The target is a CheY-like chemotaxis protein from Alphaproteobacteria, possibly a single domain of it: MIVEDQAILAMELEMVLGDAGYRVVGCAMDQASAFAIAEREAPELALVDVNLLDGLTGPDLAARLVQDSGIAVIFLTANPEQIPDGYAGALGAVSKPFDEQTIQDAVAFAARFRSTGRVGEVPRRLRPAPWLATLGRADI

The starting design is a 65-residue minibinder: SMSRKEVRRYIRRDKKYIRILGAFLKMYGRQVRELGSKEGAKEFKRVFKLRKRFQASLKRLQRML

A model of the two together, with the target as the first chain:
């Protein structure tokens, strides 16, 4: 799922993810649309912009997607300082502007974490959530 | 693998996006020519390339039916 209020950027993200072999089940411009897609399509992953059409609502949206649906979240932002310290349960953030490889690497990281429960190698241009460091230190 | 229903859904999406991006390029290309902006020309080229990628995707999907 893509949560982005800039339509051409959302179309570009759909193309990038499609070329990498991912299926984009929906695009949302606000919280209400994102929750509707999450309920209908049950996405595994979401790219969430911190700033949306309804304001600085991306972090609250991410928290609900993680808690209510177990969706893996990566933030997209020009302003990473606006992300709360716990990343709202998201896995990390990608700064705008970004290239296609950065998006593909971030989504591959999120997919590996979702499938294995392990952090593994963190892509260079992905800002990992601080809580991932504590998870990697646990004896399992 | 994608079902025929899923392939048809993505064909509809690609046709819609090709149309929207085409309208944007027509309107935006006129503004870039009138203003002579280098930044506007880079944005036009980016959107033009994006539209070409959706056109290639559409052709590929149509062959799957």
């Amino acid at each position: 799922m893509i949560v982005e209020d800039q339509a051409i950027l959302a179309m570009e993200l759909e193309m990038v993810l499609g070329d990498a072999g991912y299926r984009v089940v929906g695009c949302a411009m606000d919280q209400a649309s994102a929750f509707a897609i999450a309920e209908r399509e049950a996405p595994e992953l979401a790219l969430v912009d911190v700033n949306l059409l309804d304001g600085l609502t991306g972090p609250d949206l991410a928290a609900r997607l993680v808690q209510d649906s177990g969706i893996a979240v990566i933030f997209l932002t020009a302003n990473p300082e606006q992300i709360p310290d716990g990343y709202a349960g998201a896995l990390g953030a990608v700064s705008k502007p970004f290239d296609e490889q950065t998006i593909q690497d971030a989504v591959a990281f999120a997919a590996r974490f979702r499938s294995t429960g392990r952090v593994g190698e963190v892509p260079r241009r992905l800002r990992p959530a601080p809580w991932l460091a504590t998870l990697g230190r646990a004896d399992i | 693998s994608m079902s025929r229903k899923e392939v048809r859904r993505y064909i509809r999406r690609d046709k819609k996006y090709i149309r929207i991006l085409g309208a944007f390029l027509k309107m935006y290309g006129r503004q870039v020519r009138e203003l002579g902006s280098k930044e506007g020309a880079k944005e036009f080229k980016r959107v033009f390339k994006l539209r070409k990628r959706f056109q290639a995707s559409l052709k590929r999907l149509q062959r799957m039916l």

All structures and binding effects here are computed, not measured.

Two binder helices lie against a largely helical patch of the target. Tyr17, Ile20, Leu21, Phe24, Val47, Leu50 and Phe54 cover a hydrophobic strip formed by target Ile8, Met11 and Met15. Around it, salt bridges join Arg13 to target Glu14, Arg46 to target Glu12, Arg53 to target Asp19 and Glu100, and Glu6 to target Arg23.

Each step edits the binder's working design, the best so far, and only improvements are carried forward.

Problem 1. Glu6 pairs with target Arg23, Phe24 touches target Ile8, and Phe54 covers target Met11 and Met15. Does changing glutamate 6 to histidine, phenylalanine 24 to tyrosine and phenylalanine 54 to tryptophan improve predicted binding?

Solution. Yes, and this becomes the working design. His6 loses the salt bridge, and Tyr10 loses a hydrogen bond to the target Val24 backbone. Tyr24 stays against target Ile8, while Trp54 lies on target Glu14 and Met15, and Arg13 gains contact with that glutamate. The larger ring may cover the surface better, but no edit can be credited alone.

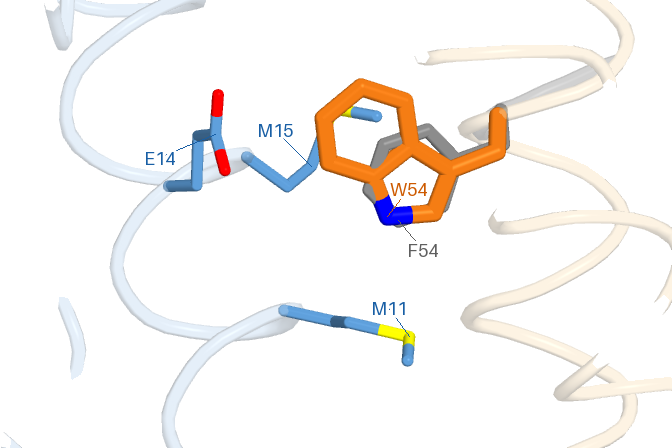
Phenylalanine 54 to tryptophan beside target Met11, Glu14 and Met15, with the old side chain gray, the new one orange and target residues blue. Each close-up shows one of several predicted models, with close polar atoms joined by dashes; the text follows the consensus of the predictions, so the two can differ.

Problem 2. His6 and Val7 make no lasting contact; Tyr24 rests on target Ile8. Imagine changing histidine 6 to glutamate, valine 7 to isoleucine and tyrosine 24 to aspartate. How would predicted affinity compare?

Solution. It is roughly unchanged, so the working design stays. Glu6 regains target Arg23, Ile7 stays clear, and Asp24 only grazes target Ile8. The restored salt bridge may offset the lost packing.

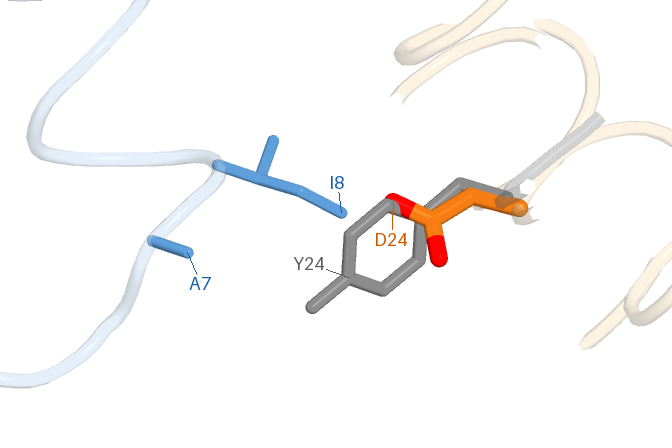
Tyrosine 24 to aspartate near target Ala7 and Ile8.

Problem 3. Leu50 sits against target Met11 and Glu12. Does leucine 50 to valine sacrifice predicted binding strength?

Solution. Yes, a great deal. Val50 still touches target Glu12 but no longer reaches Met11. Valine is shorter and less suited to helices, and probably leaves a gap in the middle of the interface.

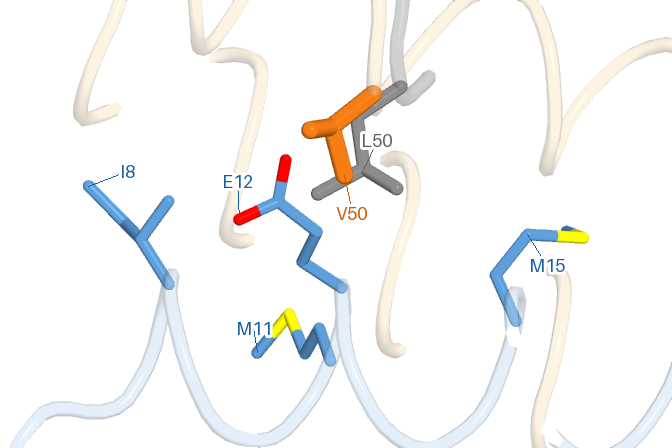
Leucine 50 to valine among target Ile8, Met11, Glu12 and Met15.

Problem 4. Tyr17 lies over target Met11 and Glu14, hydrogen bonding to the latter. Arg53 crosses target Met15 to reach Asp19 and Glu100. Does tyrosine 17 to threonine with arginine 53 to tyrosine improve predicted binding?

Solution. No, it is far worse, and the binder cannot be placed reliably. Threonine lacks the ring's reach and tyrosine lacks arginine's charge; either loss could be responsible.

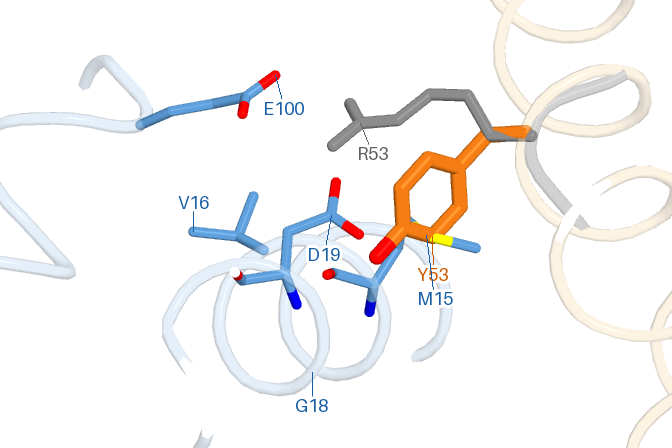
Arginine 53 to tyrosine, overlaid on the earlier pose, with target Met15, Asp19 and Glu100.

Problem 5. Tyr17 and Leu21 both contact target Met11. How would affinity compare after tyrosine 17 to isoleucine and leucine 21 to methionine?

Solution. Predicted affinity is much lower, and the pose is uncertain. Both replacements are hydrophobic, but they may fit the methionine poorly, and isoleucine cannot hydrogen bond to target Glu14.

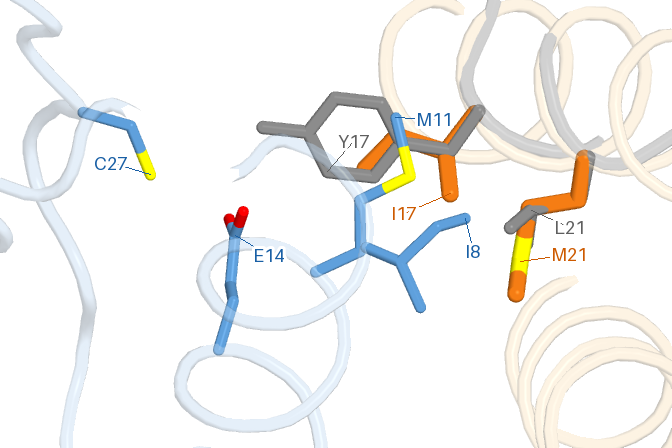
Tyrosine 17 to isoleucine and leucine 21 to methionine near target Ile8, Met11 and Glu14.

Problem 6. Tyr28 touches target Ile8, and Leu50 touches target Met11 and Glu12. Do tyrosine 28 to arginine and leucine 50 to tyrosine cost binding strength?

Solution. Yes, the predicted loss is large, with no dependable pose. A ring may crowd the space that leucine fills, while arginine brings charge to a hydrophobic contact.

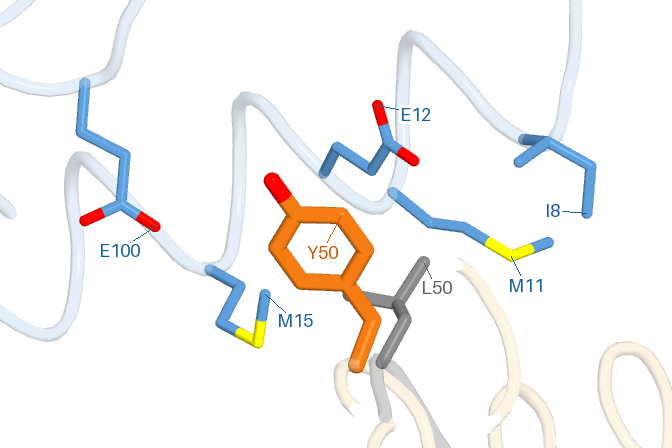
Leucine 50 to tyrosine among target Ile8, Met11, Glu12 and Met15.

Problem 7. Tyr24 covers target Ile8, and Arg53 pairs with target Asp19 and Glu100. Does tyrosine 24 to aspartate with arginine 53 to glutamine improve binding?

Solution. No, predicted binding is much worse and the placement unclear. Asp24 is tolerated alongside other edits in step 2, which casts suspicion on glutamine, a neutral residue unable to form salt bridges.

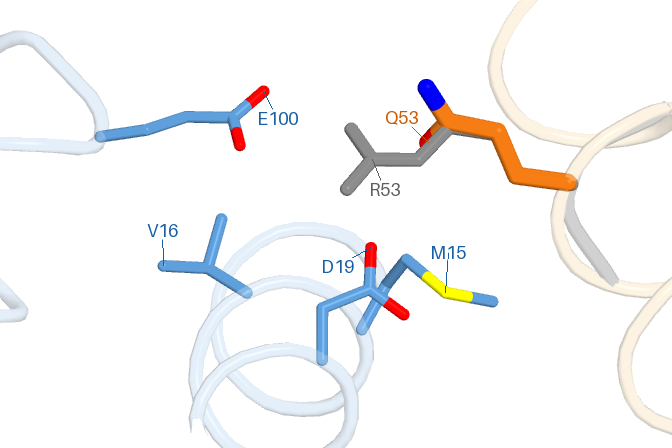
Arginine 53 to glutamine, overlaid on the earlier pose, with target Met15, Asp19 and Glu100.

Problem 8. Tyr17 hydrogen bonds to target Glu14, Tyr24 meets target Ile8, and Trp54 covers target Glu14 and Met15. Imagine tyrosine 17 to phenylalanine, tyrosine 24 to aspartate and tryptophan 54 to tyrosine. Where would affinity stand?

Solution. It is predicted to be far lower, and no convincing complex emerges. Losing a hydroxyl and shrinking two other side chains may weaken several contacts at once.

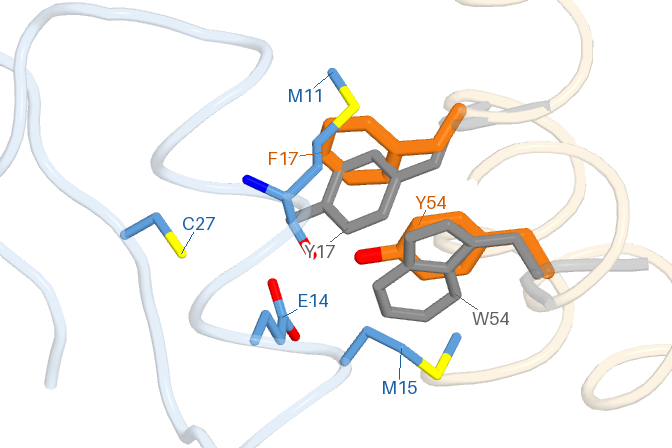
Tryptophan 54 to tyrosine and tyrosine 17 to phenylalanine, overlaid on the earlier pose, with target Met11, Glu14 and Met15.

Problem 9. Met2 brushes target Arg23, Ile20 contacts target Met11, and Tyr24 contacts target Ile8. Do methionine 2 to tyrosine, isoleucine 20 to asparagine and tyrosine 24 to methionine sacrifice strength?

Solution. Yes, predicted strength falls. Tyr2 makes no lasting contact and Asn20 hardly reaches target Met11, although Met24 retains target Ile8 and Arg46 now touches it too. Polar asparagine plausibly suits the hydrophobic strip poorly.

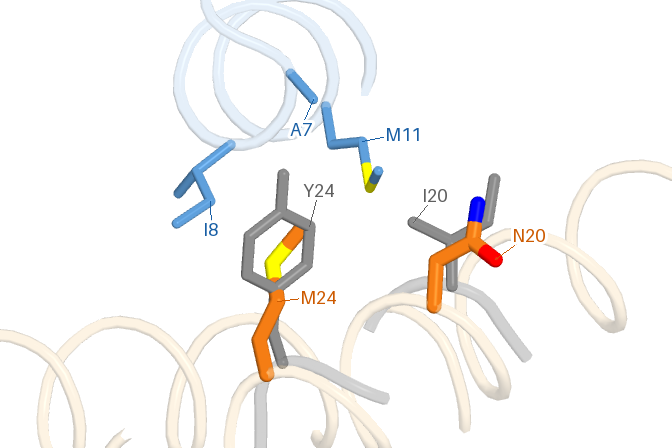
Tyrosine 24 to methionine and isoleucine 20 to asparagine near target Ala7, Ile8 and Met11.

Problem 10. Tyr17 and Ile20 flank target Met11, and Arg46 pairs with target Glu12. Does changing tyrosine 17 to methionine, isoleucine 20 to histidine and arginine 46 to alanine improve binding?

Solution. No, the prediction is far worse and the pose unresolved. The side chains supplying a hydrogen bond and a salt bridge disappear together, so their separate costs are unknown.

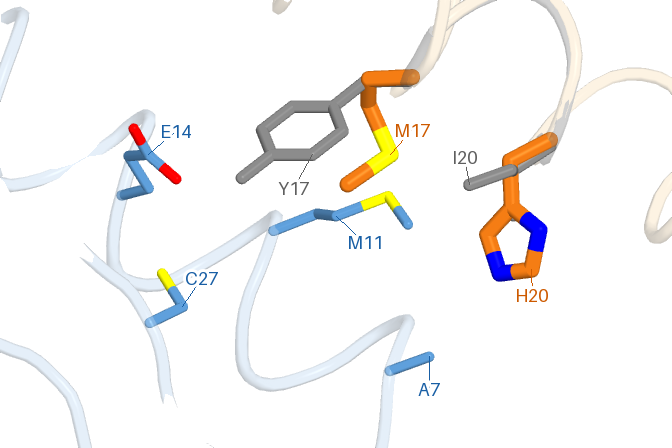
Tyrosine 17 to methionine and isoleucine 20 to histidine, overlaid on the earlier pose, with target Ala7, Met11 and Glu14.

Problem 11. Met2 skims target Arg23, Tyr17 holds target Met11 and Glu14, and Arg46 holds target Glu12. How would a version with methionine 2 to phenylalanine, tyrosine 17 to serine and arginine 46 to proline compare?

Solution. Its predicted affinity is much lower, with no trustworthy placement. Serine is probably too small to replace the ring, and proline both removes a charge and may disrupt the second helix.

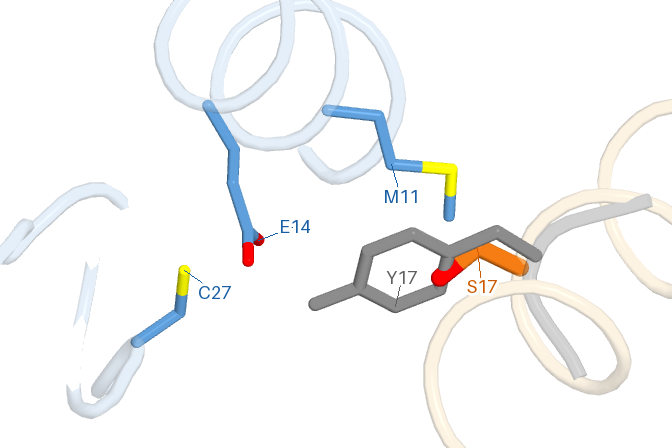
Tyrosine 17 to serine, overlaid on the earlier pose, with target Met11, Glu14 and Cys27.

Problem 12. Tyr17 and Leu50 share target Met11, and Tyr17 also bonds to target Glu14. Do tyrosine 17 to phenylalanine and leucine 50 to histidine sacrifice strength?

Solution. Yes, heavily in the model, which settles on no pose. Polar histidine may fit leucine's site badly, so this step cannot show how much the tyrosine hydroxyl alone is worth.

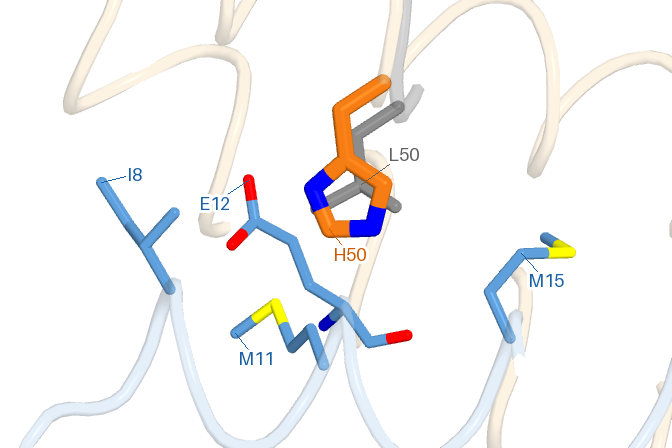
Leucine 50 to histidine among target Ile8, Met11, Glu12 and Met15.

Problem 13. Tyr24 leans on target Ile8, while Ala56 has no regular partner. Does tyrosine 24 to aspartate with alanine 56 to valine improve binding?

Solution. No, predicted binding is worse. Asp24 scarcely meets target Ile8, and Val56 stays off the target. Unlike in step 2, there is no restored salt bridge that might compensate, though valine could also strain the helix.

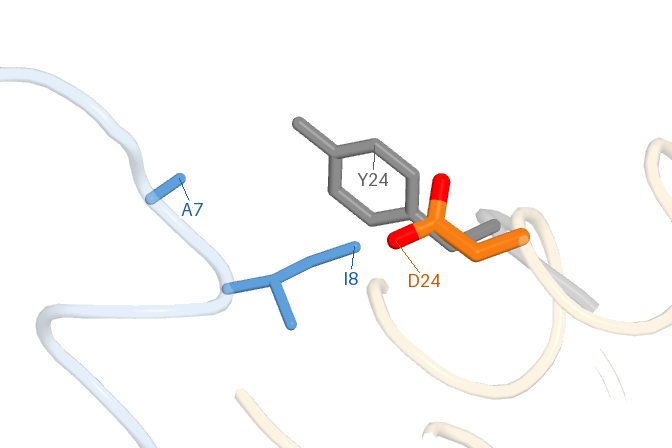
Tyrosine 24 to aspartate beside target Ala7 and Ile8.

Problem 14. His6 has no lasting partner, and Trp54 covers target Glu14 and Met15. Imagine histidine 6 to glutamate with tryptophan 54 to methionine. How would affinity compare?

Solution. Expected affinity is far lower, and the pose is in doubt. Glu6 is tolerated in the starting design and step 2, so losing the broad ring at 54 is the likelier cause.

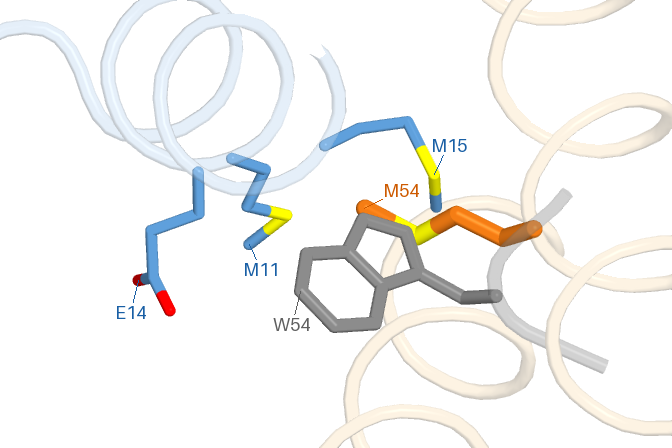
Tryptophan 54 to methionine near target Met11, Glu14 and Met15.

Problem 15. Arg53 and Trp54 both touch target Met15, and Arg53 pairs with target Asp19 and Glu100. Do arginine 53 to tryptophan and tryptophan 54 to valine cost strength?

Solution. Yes, predicted strength drops sharply, without a credible pose. A ring at 53 cannot supply the salt bridges, and valine probably covers too little at 54.

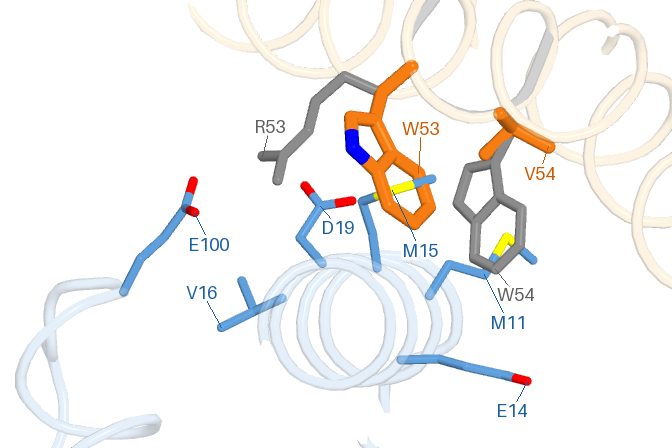
Arginine 53 to tryptophan and tryptophan 54 to valine, overlaid on the earlier pose, with target Glu14, Met15, Asp19 and Glu100.

Problem 16. Met2 grazes target Arg23, Leu21 contacts target Met11, and Tyr24 contacts target Ile8. Do methionine 2 to glutamine, leucine 21 to alanine and tyrosine 24 to glutamine improve binding?

Solution. No, it is predicted to be much worse, with placement uncertain. The edits at 21 and 24 likely remove too much hydrophobic cover.

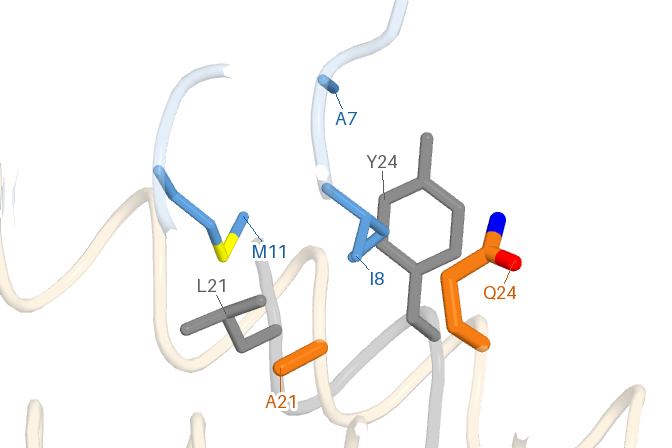
Tyrosine 24 to glutamine and leucine 21 to alanine near target Ala7, Ile8 and Met11.

Problem 17. Tyr24 and Val47 both rest against target Ile8. How would affinity compare after tyrosine 24 to isoleucine and valine 47 to arginine?

Solution. Predicted affinity is lower. Both new residues still touch target Ile8, so the contacts do not explain the loss. Placing a charge beside this nonpolar residue may be unfavorable.

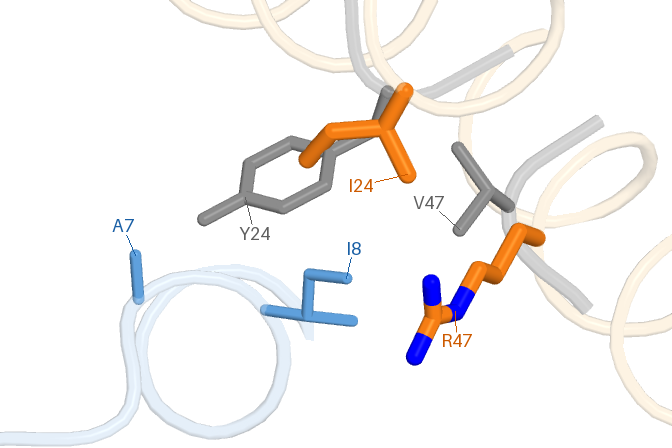
Tyrosine 24 to isoleucine and valine 47 to arginine near target Ala7 and Ile8.

Problem 18. Neither Glu43 nor Leu61 contacts the target consistently. Do glutamate 43 to methionine and leucine 61 to asparagine sacrifice strength?

Solution. No, predicted strength improves, and this becomes the working design. Met43 lightly touches target Ile8, Asn61 stays clear, and Ile20 loses its contact with target Met11. Removing a negative charge near an acidic surface may help, but the contacts explain little and neither edit is tested alone.

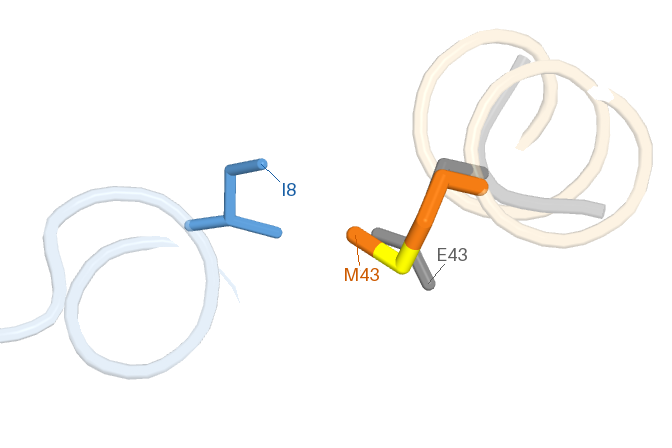
Glutamate 43 to methionine near target Ile8.

Problem 19. Lys45, on the second helix, makes no lasting target contact. Does lysine 45 to alanine improve binding?

Solution. Yes, predicted binding improves, and the edit is kept. Ala45 also stays off the target, and Tyr24 loses a contact with target Ala7. The contacts do not account for the gain; alanine may stabilize the helix.

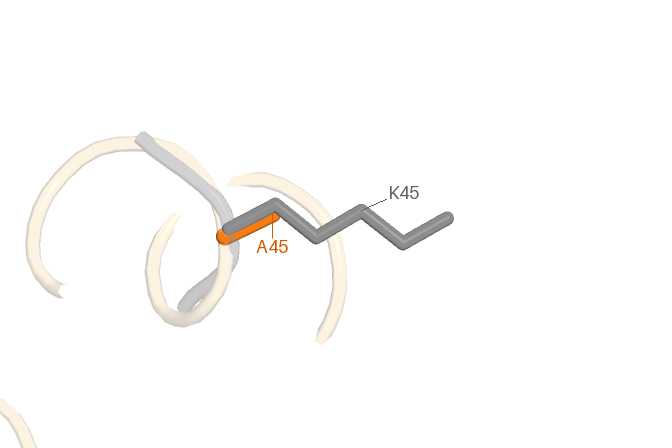
Lysine 45 to alanine, with no target residue close enough to draw.

The best design combines steps 1, 18 and 19: SMSRKHVRRYIRRDKKYIRILGAYLKMYGRQVRELGSKEGAKMFARVFKLRKRWQASLKRNQRML

Its predicted binding is far better than the starting design's, and its interface is confidently modelled. Ile20 again touches target Met11, and Trp54 hydrogen bonds to that residue's backbone. Arg9 sits near target Arg23, a possible source of repulsion.

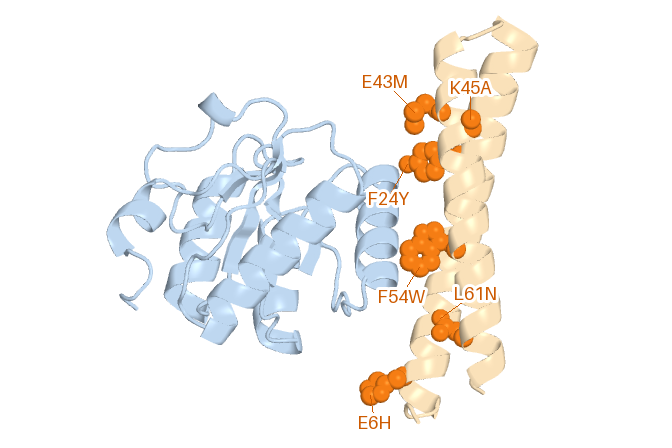
The final complex, with the target pale blue, the binder pale orange and side chains that differ from the start as orange spheres.

For this target, the predictions favor hydrophobic cover over its Ile8, Met11 and Met15, bordered by positive charges. The clearest single preference is leucine over the shorter valine at binder position 50. Evidence from combined edits supports Tyr17 for packing and hydrogen bonding, a large aromatic at 54, Ile20 and Leu21 against target Met11, and Tyr24 and Val47 against target Ile8. The favored designs also keep Arg13, Arg46 and Arg53 facing the target's acidic residues. The predictions disfavor shrinking the central side chains, putting polar or charged groups on the hydrophobic strip, removing the arginine salt bridges and introducing proline within a helix.